The target is a bacterial protein with an AsnC-type helix-turn-helix domain, and the binder is a nanobody.

Target sequence: MDKIDRQILTILSQNSKLTNKEIGAIIHLTGQAVGNRIAHLQQNGTIQRFKIEIKYSQTQFIRVFMDSNKYKDFEHFANAYQEVTAVYKVSGQACYLLVSHFAGNTLAEFIEALSKWARYSVETVIADKTVPVKIDDSFTN

Starting nanobody: QVQLQESGGGLVQPGGSLRLSCAASGTGARLRGLGWYRQAPGKERELVASINSRNRTDYAESVEGRFTISRDNVKNTLYLQMNSLKPEDTAMYYCRDYVRNSWGQGTQVTVSS

This is the structural model for those sequences.
């Protein structure tokens, strides 16, 4: 993946509704050249899919510490909840890291169910301090 | 608690088709994540197919392309469409509600000539 591909990915990560021509105007390529590069990035799996970014009212990071080898069954349990938007099998002491968006009393209900599977820790996000990536002319150097 | 009841099993020739149903009864609770499992005599129960709250499906390699899991949220019913059946598919088939860790009683599928 070269510098131009990284520029395209940065632009798309900020606004994926831009046309290939609009992207090309930013990085000094034709729309056709941008389109060809995007197609290649999709074909090679670097771009998996286009999604929207949703503002959730709540976000939790939940570490899961399994005492049993019922990993696939646990994965089906966790993925049964719409509020659980990511299930990562992780290295380290935890077996999984969940990203979830339970609100109100639904978190307590989920944790009660989760406790029958595993030990856990819950970190509820109090603020998102992420600085958005900006597109600037430095890509053209 | 949700009660699960499977139906639609039976005897079928190789290459045939069956459609299994799993009716959920009980008050109020939305079905979130559901699965079909099977158990052949002398073997452990194994996952066949699952469907999560976002309608994403997962299939055992041995059935992919032949079986289709689906659900009807109005009827609270889970389905398994089984095509191109093989003798190896002979088993007791169970549905499962992952959230409640509930199982049905099973329905027998027998594939033989």

The target site is formed by the helical residues K72, D73, H76, F77, N79, A80, A113, K116 and W117, with Y81 and Q82 in a loop. Numbering runs sequentially along each chain, not by an antibody scheme.

All structures and changes in binding here are computed, not measured. Every edit is made in the nanobody, and each design is compared with the baseline, the best design so far. The first baseline is the starting nanobody, which has no reliably modelled position on the target.

## Design 1

What happens with Y98R, which swaps an aromatic ring in CDR3 for a positive charge?

Result: The edit is predicted to impair binding and is dropped. Neither version docks convincingly, so no particular contact can be blamed.

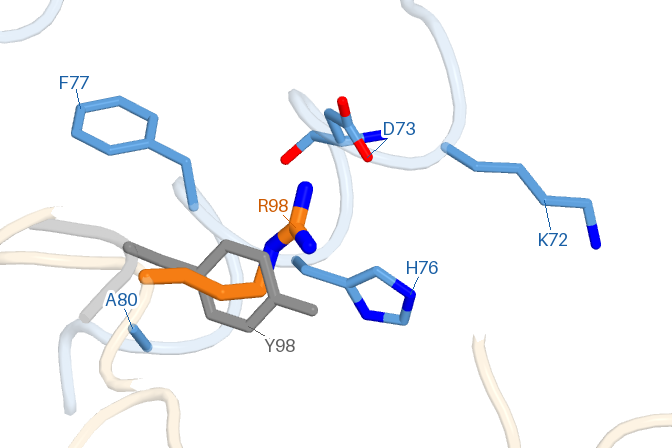
Y98R near target D73, H76 and F77, with the old side chain in gray, the new one in orange and target residues in blue. The close-ups each come from a single predicted structure, whose polar contacts are dashed; the discussion ignores those that don't recur across predictions.

## Design 2

How does R30Y+R54Y+Y98R fare, with tyrosines in CDR1 and CDR2 and arginine in CDR3?

Result: Computed binding goes down, and the baseline stays. The pose is still uncertain, and the tyrosines cannot be judged apart from Y98R.

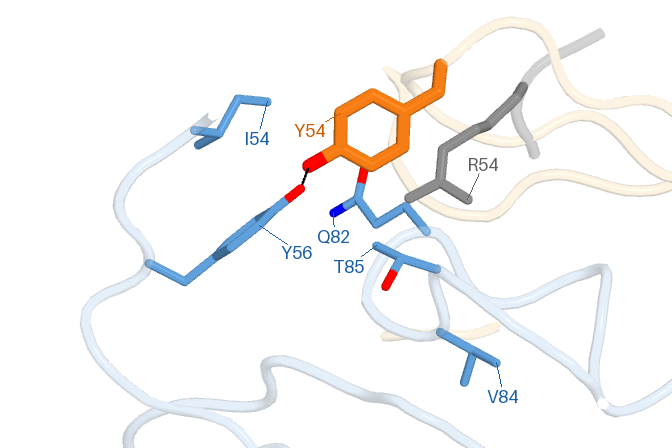
R54Y near target Q82, V84 and T85.

## Design 3

What does G33E do by adding an acidic side chain to CDR1?

Result: It is predicted to destabilize the complex and is set aside. Glutamate adds bulk and charge while restricting the backbone, but without a dependable pose the cause remains open.

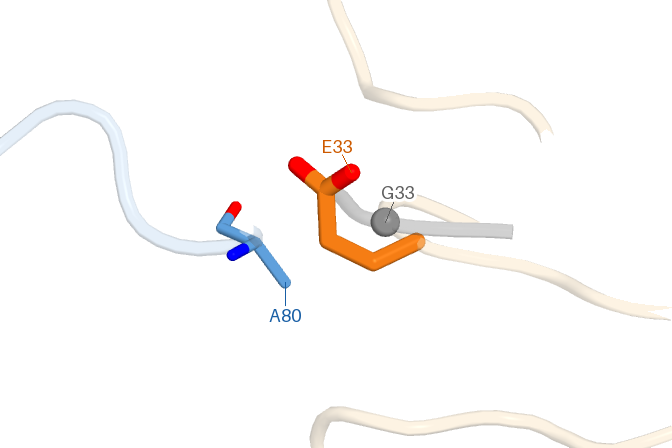
G33E near target A80.

## Design 4

What about G33K+S50D+S53L, which gives small CDR1 and CDR2 residues charged or hydrophobic side chains?

Result: The combination is predicted to impair binding and is not kept. No clear interface emerges to explain why.

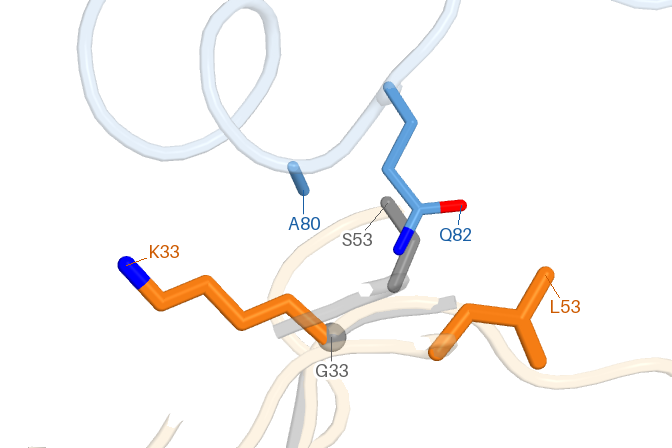
S53L and G33K near target A80 and Q82, with the old binder laid onto the new pose.

## Design 5

What follows from R32P+V99S+R100D, which removes arginines from CDR1 and CDR3 and makes position 99 polar?

Result: Computed binding is about the same, so the baseline stays. The nanobody remains unplaced despite the shift in charge.

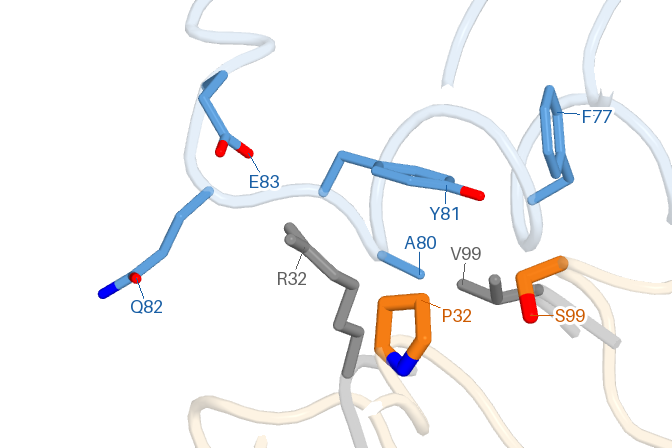
R32P and V99S near target F77, A80 and Y81.

## Design 6

What if R32G removes that CDR1 side chain altogether?

Result: Predicted binding is essentially unchanged, and the edit is left behind. A tie between two poorly docked designs says little about what the position could contribute at an interface.

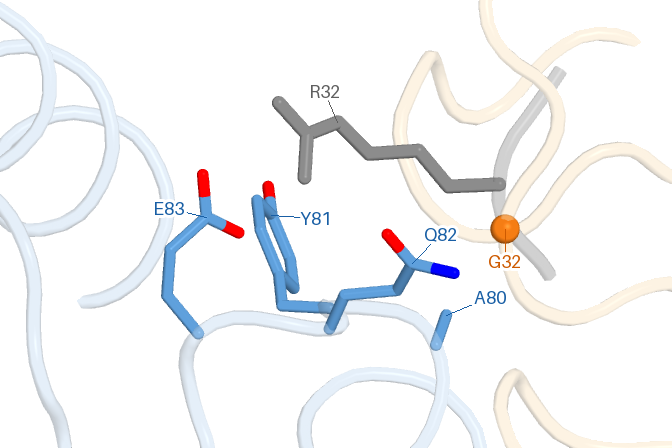
R32G near target A80, Y81 and Q82.

## Design 7

What comes of S50Y, which replaces a small serine with tyrosine at the start of CDR2?

Result: It is predicted to improve binding greatly and becomes the baseline. A well-defined pose appears, with Y50 lying against target H76 and hydrogen bonding to the backbone of target H76 and A80. Tyrosine offers a broad ring and a hydroxyl beyond serine's reach, which plausibly anchors the nanobody on this helix.

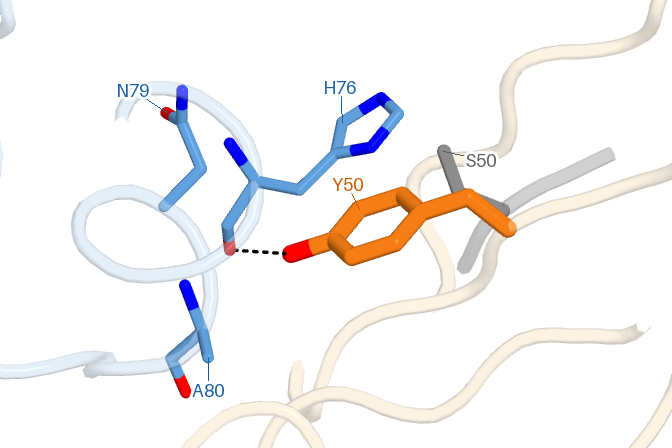
S50Y near target H76, N79 and A80.

## Design 8

How does R30G+Y50S+R54N compare, restoring serine 50 and replacing arginines in CDR1 and CDR2?

Result: Computed binding falls, and the baseline holds. S50 still touches and hydrogen bonds to target H76, but tyrosine's backbone bonds are gone. G30 loses arginine's hydrogen bond to target Q82, while N54 bonds to Q82 but gives up the bond to the target V84 backbone. Any of these losses could contribute.

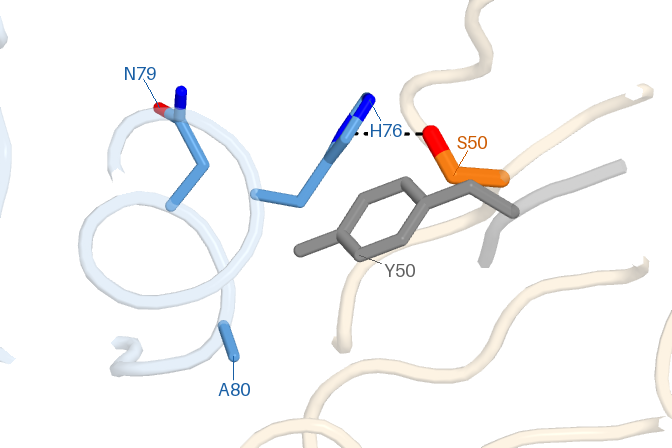
Y50S near target H76, N79 and A80.

## Design 9

What is the effect of N52Q, which lengthens a CDR2 amide by one carbon?

Result: The edit is predicted to destabilize the complex and is not adopted. Q52 keeps the hydrogen bond to the target N79 backbone and adds packing on target A80. Elsewhere, however, binder R54 stops packing on target Q82, and binder Y98 loses its hydrogen bond to target H76. The local gain may come at the neighbours' expense.

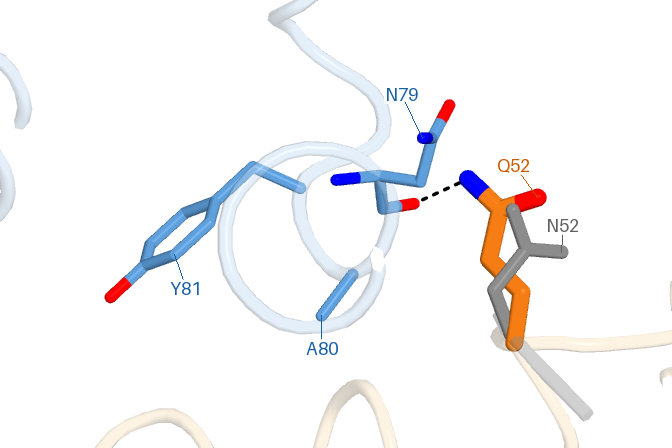
N52Q near target N79, A80 and Y81.

## Design 10

What happens when G33A+S53W+N101K changes a residue in each CDR?

Result: Computed binding goes up, and all three edits enter the baseline. Where serine only grazed target A80 and Q82, W53 packs on both and hydrogen bonds to the A80 backbone. N101 had no lasting contact, whereas K101 lies along target K116 and W117 and bonds to the K116 backbone. Lysine's long hydrocarbon stem may suit these neighbours despite the nearby positive charge. A33 only brushes the target.

Binder Y98 also gains a backbone hydrogen bond to target W117, while Y50 loses its bond to target A80. The interface appears to broaden, though no single edit can take the credit.

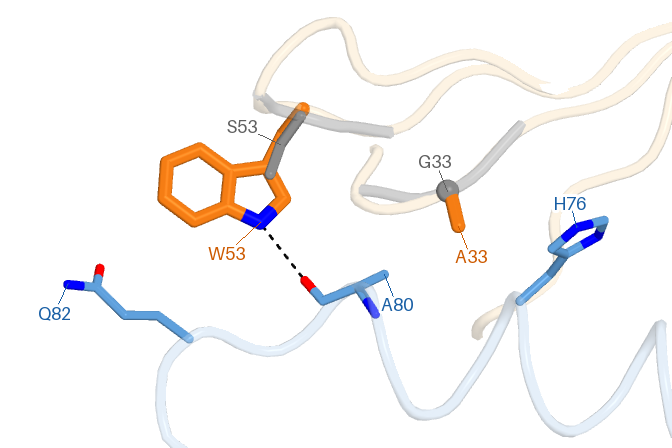
S53W and G33A near target H76, A80 and Q82, with the old binder laid onto the new pose.

## Design 11

How does the complex respond to R32Q, a shorter, neutral side chain in CDR1?

Result: The edit is predicted to impair binding severely and is discarded. R32 rests against target Y81, while glutamine makes only glancing contact with Y81 and A80. Arginine's length and flat, charged tip probably suit the aromatic ring. Removing it made little difference earlier, but that was before the nanobody had a defined pose.

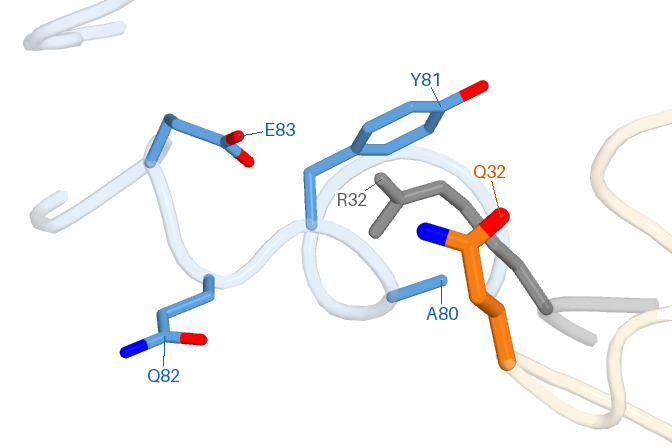
R32Q near target A80, Y81 and Q82.

## Design 12

What does R32N+A33Y+V99W do, shortening one CDR1 residue and adding aromatics to CDR1 and CDR3?

Result: Computed binding drops sharply, so the baseline remains. Binder R32 and V99 both packed on target Y81, and A33 sat close to target H76 and A80; now there is no reliable pose. Losing arginine may be enough, though the large rings could also crowd the site.

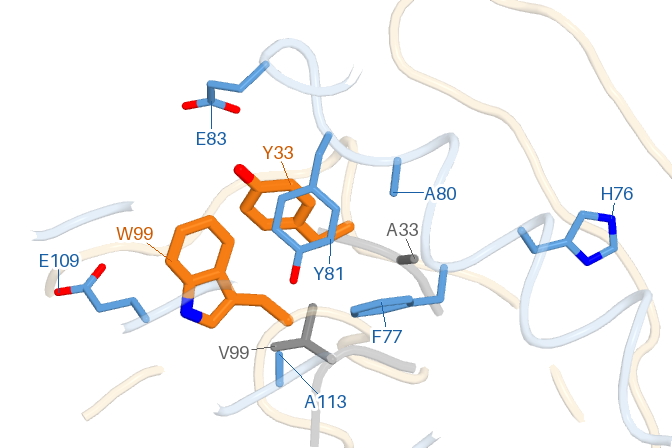
V99W and A33Y near target H76, F77, A80 and Y81.

## Design 13

What about Y50V+R54Q+Y98H, which puts smaller residues in CDR2 and CDR3?

Result: The set is predicted to destabilize the complex strongly and is dropped. The pose becomes uncertain. In the baseline, Y50 grips target H76, and Y98 fits against target D73, H76, F77 and W117. R54 hardly meets the target, so losing the tyrosines is the likelier cause.

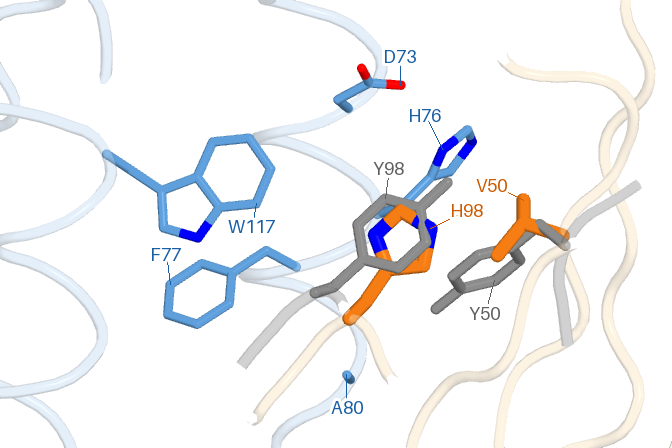
Y98H and Y50V near target D73, H76, F77 and W117.

## Design 14

How does Y50S+W53G+D58N fare, removing aromatic side chains and a negative charge from CDR2?

Result: Computed binding goes down steeply, and the baseline is unchanged. The nanobody again loses its defined position. The edits remove Y50's ring from target H76, W53's from target A80 and Q82, and the charge with which D58 forms a salt bridge to target K72. Their separate costs are unknown.

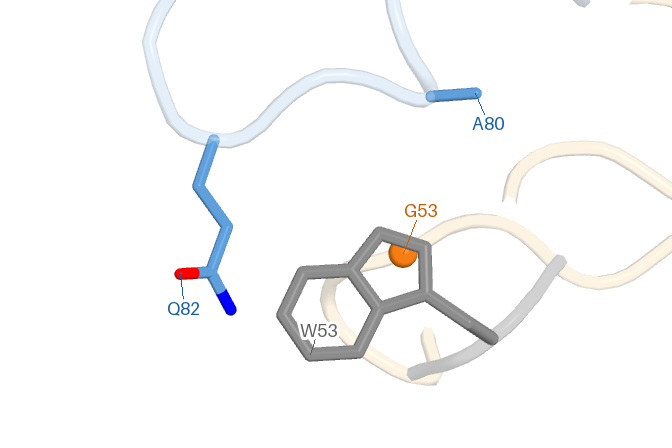
W53G near target A80 and Q82.

## Design 15

What follows from Y50L+Y98L+R100Y, with leucines in CDR2 and CDR3 and a new CDR3 tyrosine?

Result: These edits are predicted to impair binding greatly and are not kept. L50 still packs on target H76 but has no hydroxyl to bond with its backbone. L98 retains target H76 and W117 but no longer reaches D73 or F77. Y100, like arginine, merely skims target K116, and binder D58 loses its hold on target H76. Hydrophobicity alone seems a poor substitute for tyrosine's reach and polar tip.

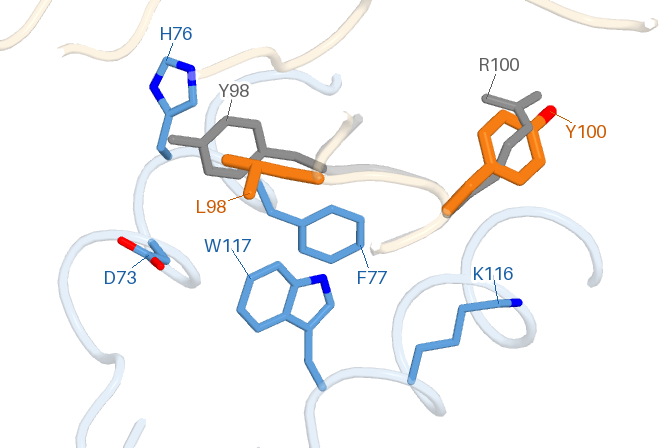
Y98L and R100Y near target D73, H76, F77, K116 and W117.

## Design 16

What happens with N52Q+R96F+R100Q, which lengthens the CDR2 amide and replaces two CDR3 arginines?

Result: The combination is predicted to stabilize the complex and becomes the baseline. F96 trades a salt bridge with target D73 for packing on target W117. Q100 hydrogen bonds to target K116, which arginine scarcely reached, perhaps because like charges repel. Q52 packs on target A80, which asparagine only brushed. Binder R32 also gains a hydrogen bond to the target A80 backbone, and R54 one to target Q82.

N52Q alone lowered computed binding on an earlier baseline, so it may suit its new surroundings or simply be outweighed by the other edits.

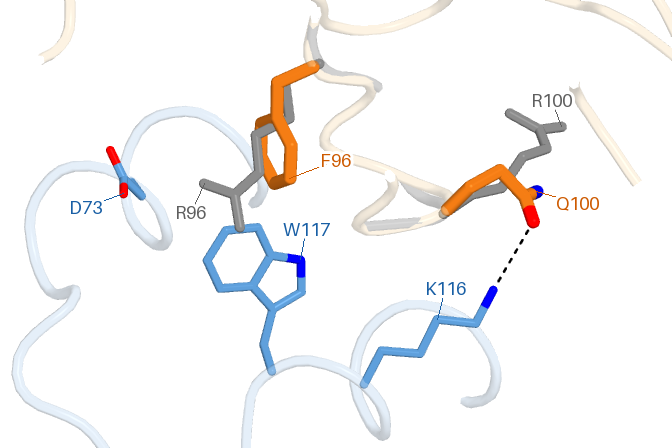
R96F and R100Q near target D73, K116 and W117.

## Design 17

What does Y50H do, placing a smaller polar ring in CDR2?

Result: Computed binding declines, and tyrosine stays. H50 packs on target H76 and hydrogen bonds to it, but the bond to its backbone is lost. So are the new hydrogen bonds from binder R32 and R54 and the salt bridge between binder D58 and target K72. The shorter side chain may seat the whole nanobody differently.

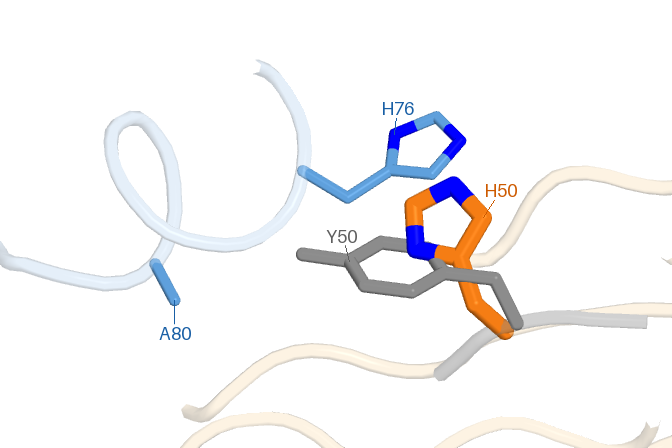
Y50H near target H76 and A80.

## What the target wants

The best overall is design 16, which carries G33A+S50Y+N52Q+S53W+R96F+R100Q+N101K. It has a confidently modelled interface and is predicted to bind far better than the start.

Final nanobody: QVQLQESGGGLVQPGGSLRLSCAASGTGARLRALGWYRQAPGKERELVAYIQWRNRTDYAESVEGRFTISRDNVKNTLYLQMNSLKPEDTAMYYCFDYVQKSWGQGTQVTVSS

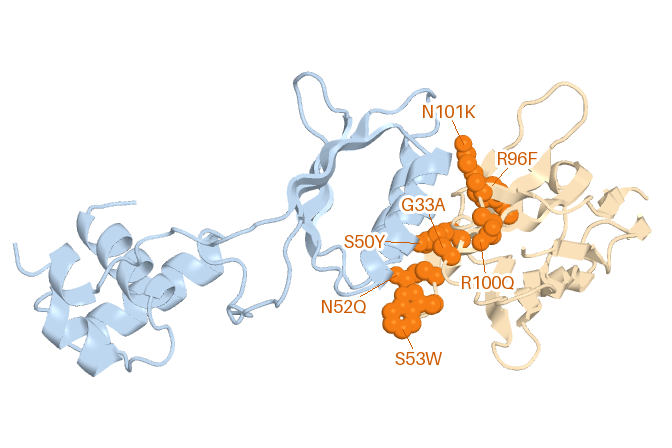
The final complex, with the target in pale blue, the binder in pale orange and side chains that differ from the start as orange spheres.

The predictions favor tyrosine at binder position 50, packing on target H76 and reaching its backbone, and arginine at 32, against target Y81. Single edits support both. They also favor keeping Y98, whose ring sits among target D73, H76, F77 and W117, though its replacements in a docked design always came with other edits.

Support for the remaining positions comes from combined edits and modelled contacts. Around target A80 and Q82, the predictions favor a large aromatic at 53, with Q52 and R54 alongside. Around target K116 and W117, they favor an aromatic at 96, a neutral hydrogen-bonding side chain at 100 and lysine at 101. Acidic D58 pairs with target K72, and framework Y37 hydrogen bonds to target D73.

The predictions argue against shortening R32 in the docked design and against smaller or purely aliphatic replacements for Y50 and Y98. More tentatively, they discourage large or charged side chains at 33, which was enlarged only to alanine in the favored design.